The binder covers a patch of mixed character on a Rieske (2Fe-2S) protein from Flavobacteriaceae, one of a family of iron-sulfur proteins known for electron transfer. One side of the patch is largely apolar, with Pro20, Gly21, Tyr37, Ile39, Gly66, Val67 and Ile81; the other carries the acids Glu77, Glu84 and Asp87, with Val86 among them.

Target sequence: MNFRFQLNLNLPEYNDLQFPGNSYATYNHGVRGVVIYNINNQQYAAFELSDPNHPPSSCSGMTVNGVIASCGCDDNEYNVITGELVDGEGEYTMQPYRVQRSGDLLEVFN

The starting binder was a nanobody, a single antibody domain that reaches its target through three loops, CDR1 to CDR3. Its residues are numbered sequentially along the chain shown, not by an antibody scheme.

Starting binder sequence: DVQLVESGGGLVQPGGSLRLSCAASESITRKNVMAWYRQGPGEQRELVAVIVNERFQVYADSVKGRFTISRDNAKNMVYLLMSNLRPEDTAVYYCNRRPPGPWGQGTQVTVSS

Predicted complex (target, then binder):
Amino acid sequence: MNFRFQLNLNLPEYNDLQFPGNSYATYNHGVRGVVIYNINNQQYAAFELSDPNHPPSSCSGMTVNGVIASCGCDDNEYNVITGELVDGEGEYTMQPYRVQRSGDLLEVFN
Amino acid sequence: DVQLVESGGGLVQPGGSLRLSCAASESITRKNVMAWYRQGPGEQRELVAVIVNERFQVYADSVKGRFTISRDNAKNMVYLLMSNLRPEDTAVYYCNRRPPGPWGQGTQVTVSS
Repeated sequence: MNFRFQLNLNLPEYNDLQFPGNSYATYNHGVRGVVIYNINNQQYAAFELSDPNHPPSSCSGMTVNGVIASCGCDDNEYNVITGELVDGEGEYTMQPYRVQRSGDLLEVFN
Repeated sequence: DVQLVESGGGLVQPGGSLRLSCAASESITRKNVMAWYRQGPGEQRELVAVIVNERFQVYADSVKGRFTISRDNAKNMVYLLMSNLRPEDTAVYYCNRRPPGPWGQGTQVTVSS
């Protein structure tokens, strides 16, 4: 299954991803959205926003505040850098996506 | 806002070691991502090291193999162990969370050659 999209970091909506420590969430891609985190302008993390420990539903798309993704269905919270559960209960970590940066273009894919 | 106080800086010869400490005014938990930054004379502040947890740390290329970031959540402390120091490591060092809150005063490290 091919999953691929690009973000132009010069556009105002995406400009925060030029700065290490910032995240950006989009709900136009993935199962319930994708969060992208800038580690150091060379390394990025990207994860699926569908709670990996909850069946997909209207509340299972997670919202992002800083480095924490939170499920609307329960108390599950995840770190968006590693995808690991940091509060709540569950066996699974967030589904990762790959990220490549070329100049001011960021490409996210599986 | 978490207030962060850096300490442990000083004057050291090339090849020497220092351990920097960062004391936080509020609890640091596994939900907090912590980092060390530095700013040399006439330079912009740059990221030195990031710690998410015991299994995930990221270092700037210039310090890999020489610096170790660690944290002690029970004591609300973040540390930077610097070894094999070089003159280019001279800077004011700051800790912060990610995304960053207000910057503290930092701690000066001077590596004299």

In the starting model, CDR1 faced the acidic side: Arg30 hydrogen-bonded to the backbone of Val86, and Lys31 formed salt bridges with Glu77 and Asp87. Val33 lay against Val67 and Ile81. In CDR2, Asn53 and Arg55 both engaged Glu84, while Val52, Phe56 and Val58 met apolar surface. Every structure and every outcome below was computed; no binding was measured.

Each mutant was compared with the incumbent, the best design up to that point.

**Mutant 1: asparagine 53 to tyrosine**

Asn53 sits in CDR2, where it hydrogen-bonded to the target's Glu84. The mutation replaced this small amide with a large aromatic ring bearing a hydroxyl.

The mutant underperformed the incumbent in silico by a wide margin, and the starting design stayed in place. The model gave no dependable placement for Tyr53, so its contacts cannot be read. The ring's bulk may have suited this spot poorly.

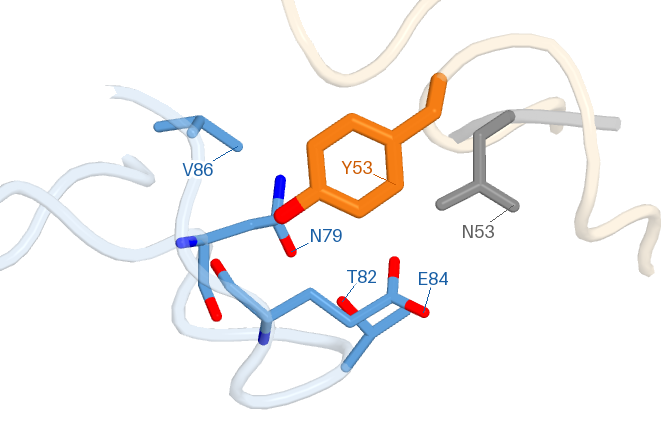
Asparagine 53 to tyrosine, laid onto the earlier design's pose, with the old side chain in gray, the new one in orange and target residues Asn79, Thr82, Glu84 and Val86 in blue. Only one of the repeated predictions is pictured each time, with dashes for its possible hydrogen bonds; a bond that most other predictions lack is treated as absent in the text.

**Mutant 2: asparagine 53 to phenylalanine**

The same CDR2 position, with the same hydrogen bond to Glu84, now received an aromatic ring without a hydroxyl.

This mutation was predicted to be very harmful, and the incumbent was kept. Again the modelled interface was too uncertain to interpret. Phenylalanine cannot replace the side-chain hydrogen bonding of asparagine, and it shares tyrosine's bulk; size is the simplest explanation that fits both mutants.

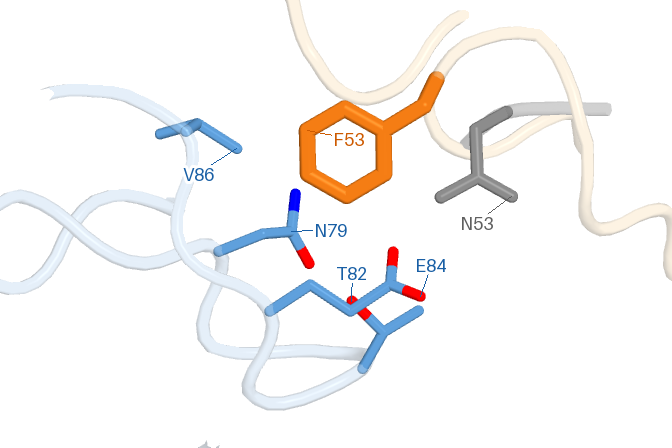
Asparagine 53 to phenylalanine, laid onto the earlier design's pose, near target residues Asn79, Thr82, Glu84 and Val86.

**Mutant 3: lysine 31 to leucine**

Lys31, in CDR1, formed salt bridges with Glu77 and Asp87 of the target and also lay against Val86 and Asp87. Leucine kept an apolar side chain there but removed the positive charge.

Predicted affinity decreased sharply, so the incumbent did not change. No reliable position emerged for Leu31. The likely reason is electrostatic: an uncharged side chain cannot pair with the two acids.

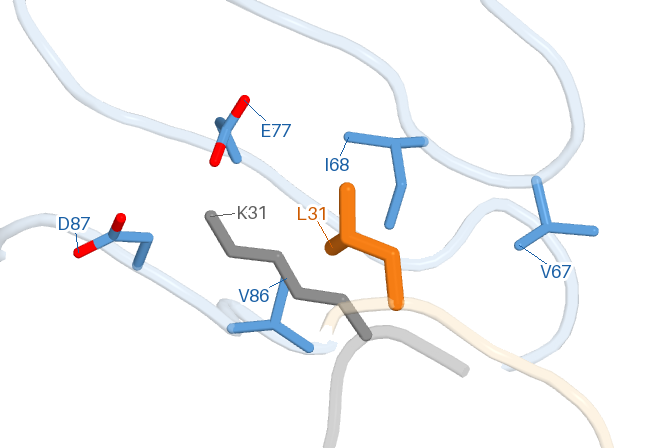
Lysine 31 to leucine, laid onto the earlier design's pose, near target residues Val67, Ile68, Glu77, Val86 and Asp87.

**Mutant 4: phenylalanine 56 to asparagine**

Phe56, in CDR2, rested on the target's Ile81 and Thr82. The mutation put a smaller, polar amide in place of the aromatic ring.

The mutant fell far behind the incumbent in silico and was not carried forward. Its interface could not be modelled with confidence. Asparagine probably offered too little apolar surface to a neighbor such as Ile81.

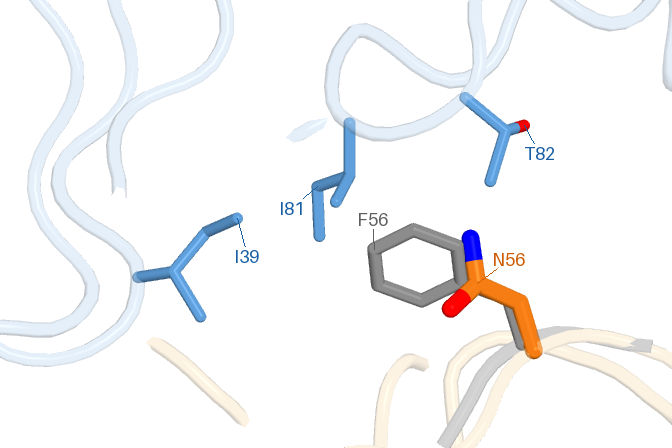
Phenylalanine 56 to asparagine, laid onto the earlier design's pose, near target residues Ile39, Ile81 and Thr82.

**Mutant 5: phenylalanine 56 to leucine with arginine 98 to methionine**

Two mutations arrived together. Phe56 still rested on Ile81 and Thr82, and leucine would keep that position apolar. Arg98, in CDR3, made only marginal contact with Pro20, Gly21, Tyr37, Ile39 and Val67; methionine replaced its charge with a flexible apolar chain.

The pair outperformed the incumbent in silico by a large margin and became the new incumbent. Leu56 made only slight contact with Ile81 and Thr82, whereas Met98 settled against Pro20 and Gly21. Elsewhere, Val58 gained contact with Gln43 and Pro99 with Gly21, while Lys31, Val33 and Val52 each lost a contact. An apolar residue may suit the surface near position 98 better than a charged one, but the two mutations were never separated, so neither can be given the credit.

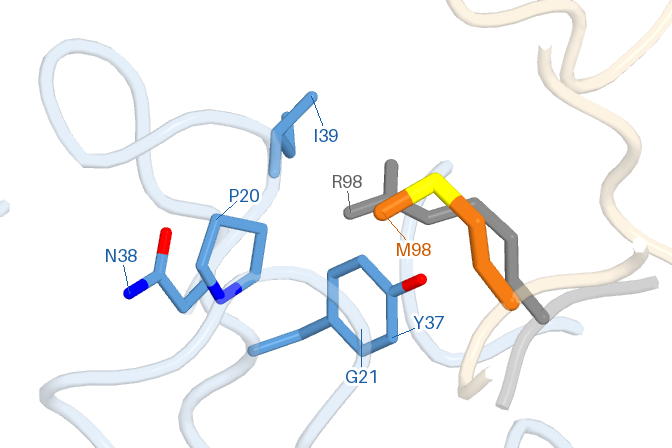
Arginine 98 to methionine, near target residues Pro20, Gly21, Tyr37, Asn38 and Ile39.

**Mutant 6: valine 58 to arginine**

In the new incumbent, Val58 of CDR2 touched Ile39, Asn40 and Gln43. Arginine brought length and a positive charge.

The mutation was predicted to be harmful, though less severely than the earlier failures, and the incumbent remained. Arg58 kept its contacts with Ile39 and Gln43 and added a hydrogen bond to Gln43, but lost Asn40. The extra bond evidently did not compensate in the prediction, perhaps because a charged group is a poor partner for Ile39.

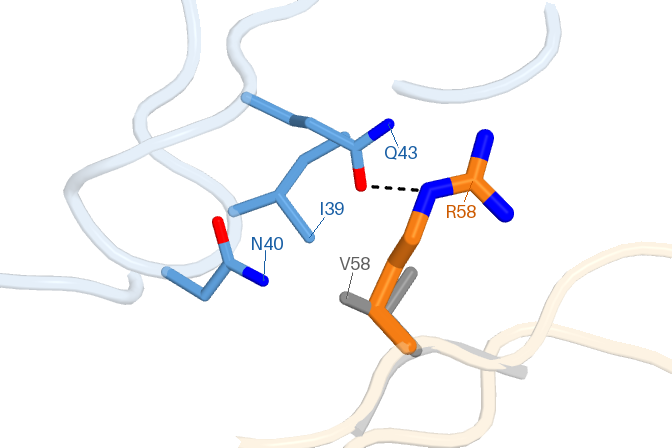
Valine 58 to arginine, near target residues Ile39, Asn40 and Gln43.

**Mutant 7: valine 33 to methionine**

Val33, in CDR1, made light contact with Tyr37, Val67 and Ile81. Methionine is also apolar, but longer and more flexible.

Predicted affinity decreased greatly, and the incumbent held. Met33 had no trustworthy modelled position. Since apolar character was preserved, the added length is the likelier problem.

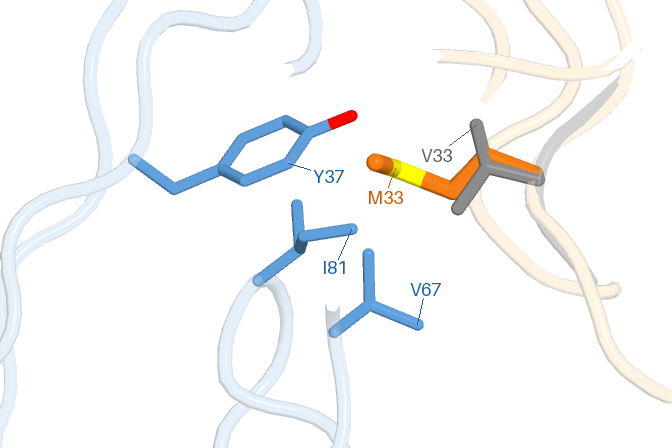
Valine 33 to methionine, laid onto the earlier design's pose, near target residues Tyr37, Val67 and Ile81.

**Mutant 8: methionine 98 to isoleucine**

Met98 lay against Pro20 and Gly21. Isoleucine exchanged its flexible chain for a more compact, branched one.

The mutant outperformed the incumbent in silico and replaced it. Ile98 contacted Gly21 but no longer Pro20. Around it, Lys31 regained contact with Asp87, Val33 with Ile81, and Pro99 met Gly66; some contacts with Ile68, Asn40 and Gln43 were lost. A compact apolar side chain may fit better here, although the mixed changes do not settle the cause.

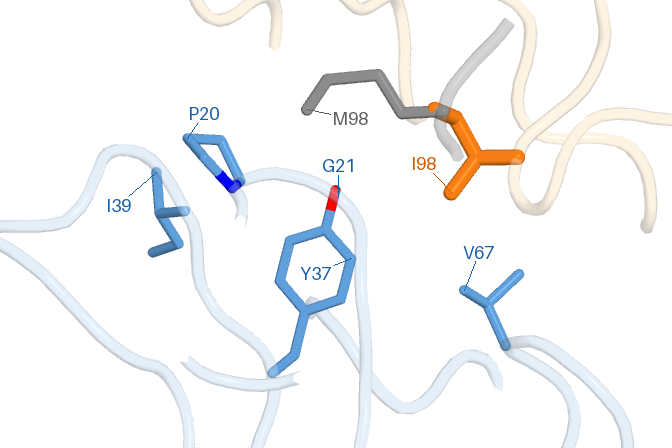
Methionine 98 to isoleucine, near target residues Pro20, Gly21, Tyr37, Ile39 and Val67.

**Mutant 9: isoleucine 98 to leucine with proline 99 to valine**

Both mutations fell in CDR3. Ile98 touched Gly21, and Pro99 touched Gly66. Both replacements were apolar.

Together they were predicted to be very harmful, so the incumbent stayed. Neither new residue could be placed with confidence. The result does not show which mutation was responsible.

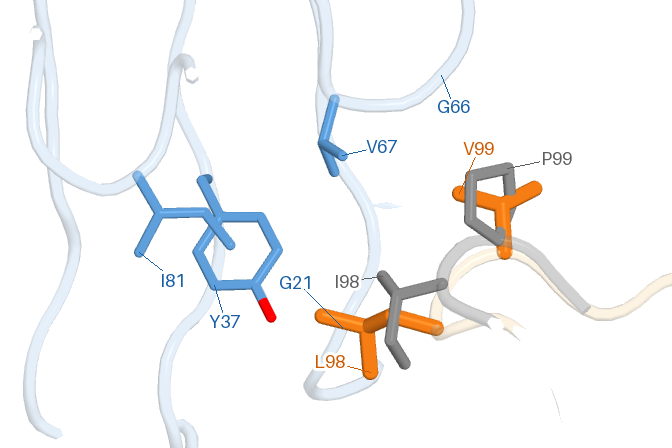
Isoleucine 98 to leucine and proline 99 to valine, laid onto the earlier design's pose, near target residues Gly21, Tyr37, Gly66, Val67 and Ile81.

**Mutant 10: proline 99 to threonine**

Here Pro99, still resting on Gly66, was changed alone. Threonine introduced a hydroxyl and removed the proline ring.

The mutant underperformed badly in silico and was set aside. With no dependable model of Thr99, the contacts offer no explanation.

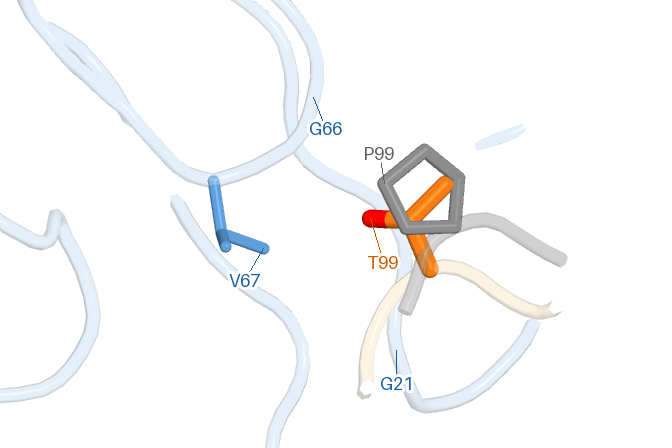
Proline 99 to threonine, near target residues Gly21, Gly66 and Val67.

**Mutant 11: arginine 55 to asparagine with isoleucine 98 to tyrosine**

Arg55, in CDR2, formed a salt bridge with Glu84; asparagine is shorter and uncharged. Ile98 touched Gly21, and tyrosine offered a larger aromatic surface.

Predicted affinity decreased greatly, leaving the incumbent unchanged. Asn55 only grazed Glu84. Tyr98, by contrast, met Pro20 and Gly21 and hydrogen-bonded to the backbone of Ile39. Losing the salt bridge is a plausible cause, but the mutations were not tested apart. The case also shows that new contacts need not bring a better prediction.

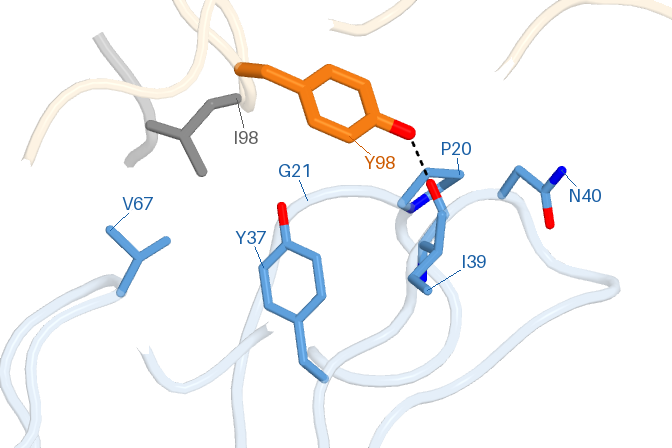
Isoleucine 98 to tyrosine, near target residues Pro20, Gly21, Tyr37, Ile39, Asn40 and Val67.

**Mutant 12: valine 58 to isoleucine**

By now Val58 touched only Ile39. Isoleucine kept the branched, apolar character and added one carbon.

This mutation was predicted to be helpful, and the mutant became the incumbent. Ile58 met the same Ile39, with no new partner. A little more apolar surface against that residue may account for the gain.

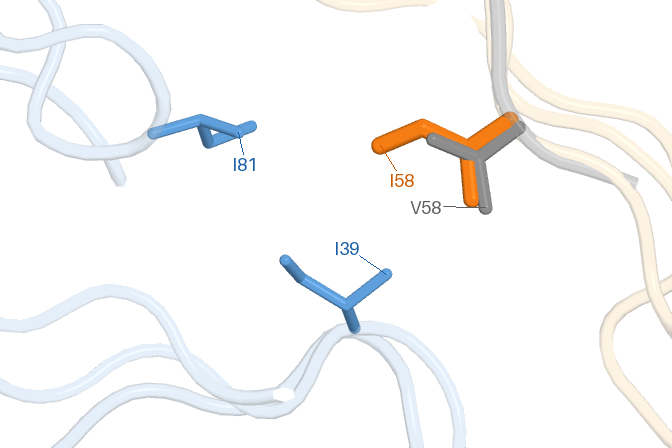
Valine 58 to isoleucine, near target residues Ile39 and Ile81.

**Mutant 13: proline 99 to leucine**

Pro99 again lay on Gly66. Leucine was larger and flexible, but as apolar as threonine was not.

The mutant trailed the incumbent by a wide margin in silico and was dropped. Leu99 had no reliable placement. Because polar and apolar replacements had now both failed, polarity alone could not explain the losses.

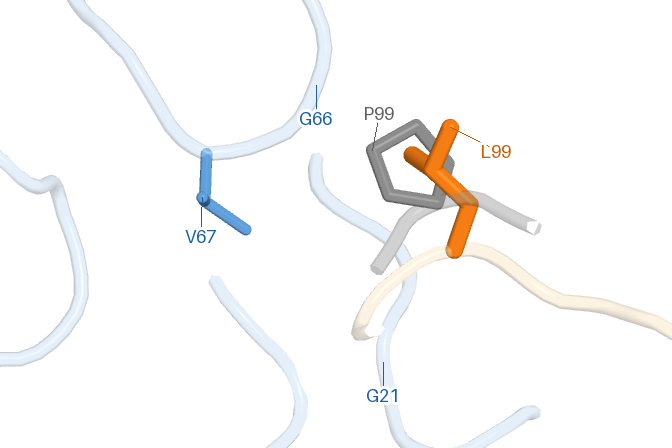
Proline 99 to leucine, near target residues Gly21, Gly66 and Val67.

**Mutant 14: arginine 30 to proline with isoleucine 98 to leucine**

Arg30, in CDR1, hydrogen-bonded to the backbone of Val86 and lay against that residue. Proline removed its charge and reach. In CDR3, Ile98 touched Gly21 and was replaced by its isomer, leucine.

The combination was predicted to be very harmful, and the incumbent survived. Neither replacement had a dependable pose. Losing arginine's hydrogen bond may have contributed, but the pair cannot be untangled.

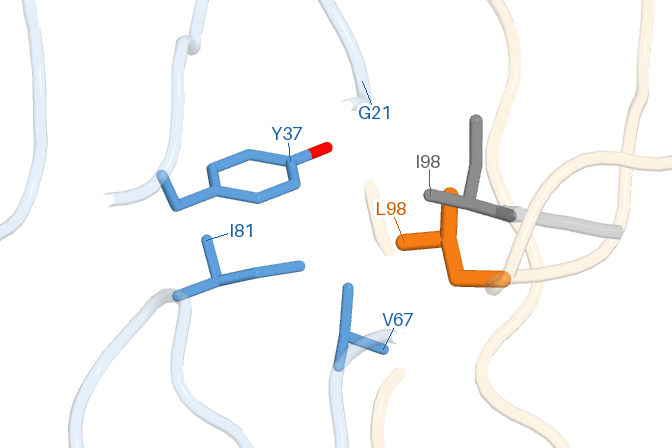
Isoleucine 98 to leucine, near target residues Gly21, Tyr37, Val67 and Ile81.

**Mutant 15: proline 99 to valine**

This mutation, seen earlier beside a change at position 98, was now made alone. Pro99 still contacted Gly66.

Predicted affinity again decreased greatly, and the incumbent was retained. Val99 could not be placed reliably. The mutation was therefore harmful enough by itself to account for the earlier pair's failure, which leaves leucine 98 unjudged. All three replacements at position 99 lost proline's rigid ring, a possible common cause.

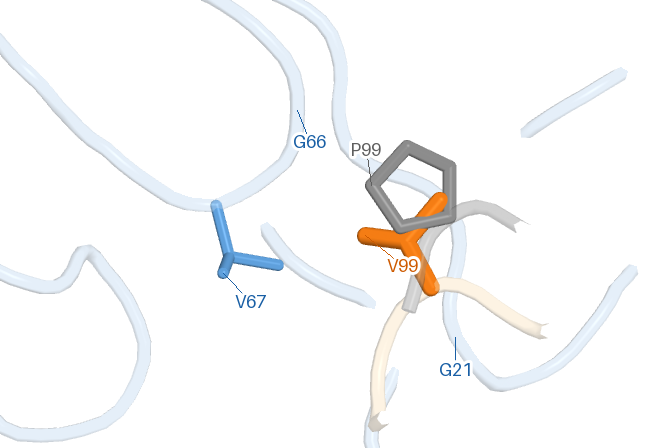
Proline 99 to valine, near target residues Gly21, Gly66 and Val67.

**Mutant 16: lysine 31 to glutamate**

Lys31 still bridged Glu77 and Asp87 and lay against Val86 and Asp87. Glutamate reversed its charge.

The mutant underperformed the incumbent by a wide margin in silico and was not adopted. No confident arrangement was found for Glu31. Repulsion between like charges is the probable reason, consistent with the earlier loss when the charge was merely removed.

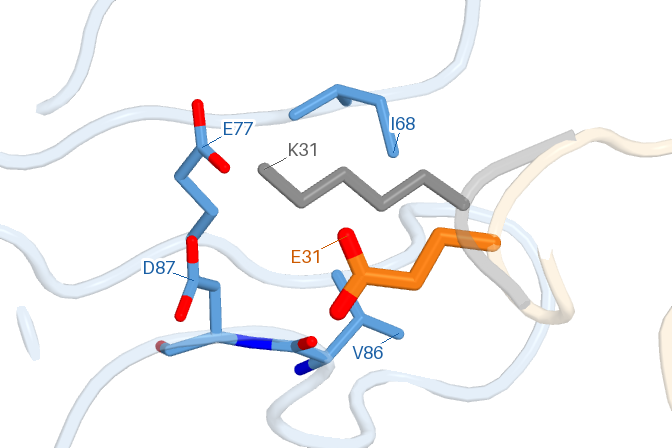
Lysine 31 to glutamate, laid onto the earlier design's pose, near target residues Ile68, Glu77, Val86 and Asp87.

**The final design and what the target wants**

The best design overall was mutant 12, which differed from the start by leucine 56, isoleucine 58 and isoleucine 98. It was predicted to be far better than the starting binder, with a confidently modelled interface.

Final binder sequence: DVQLVESGGGLVQPGGSLRLSCAASESITRKNVMAWYRQGPGEQRELVAVIVNERLQIYADSVKGRFTISRDNAKNMVYLLMSNLRPEDTAVYYCNRIPPGPWGQGTQVTVSS

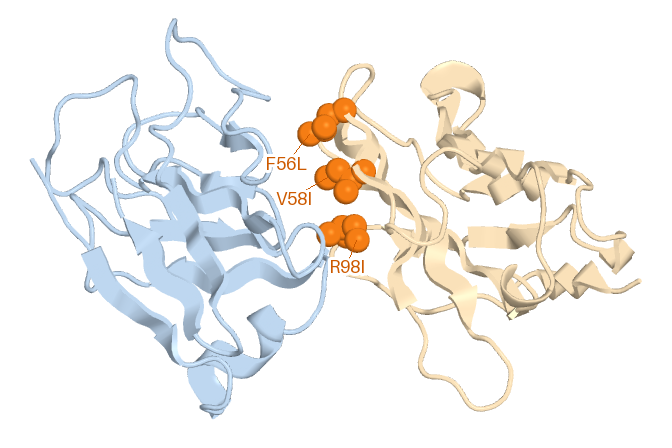
The whole final complex, with the target in pale blue, the binder in pale orange and the side chains that differ from the start as orange spheres.

The predictions favor a binder that answers the two sides of this surface differently. Toward the acids, position 31 wants a positive charge: lysine reached Glu77 and Asp87, and both a neutral and a negative replacement failed. Position 53 favors asparagine beside Glu84 over large aromatics. Arg30 and Arg55 are also worth keeping for their modelled contacts with Val86 and Glu84, though each was changed only alongside another residue.

Toward the apolar side, position 58 favors a branched apolar side chain against Ile39, with isoleucine ahead of valine and arginine behind. Position 33 favors compact valine over longer methionine. At position 98, isoleucine was preferred to methionine near Gly21; leucine and tyrosine appeared only in failed pairs, so they remain unresolved. Proline 99, beside Gly66, is best left alone, since threonine, leucine and valine all failed. At position 56, asparagine is to be avoided, while leucine is acceptable in the final setting, its own contribution unknown.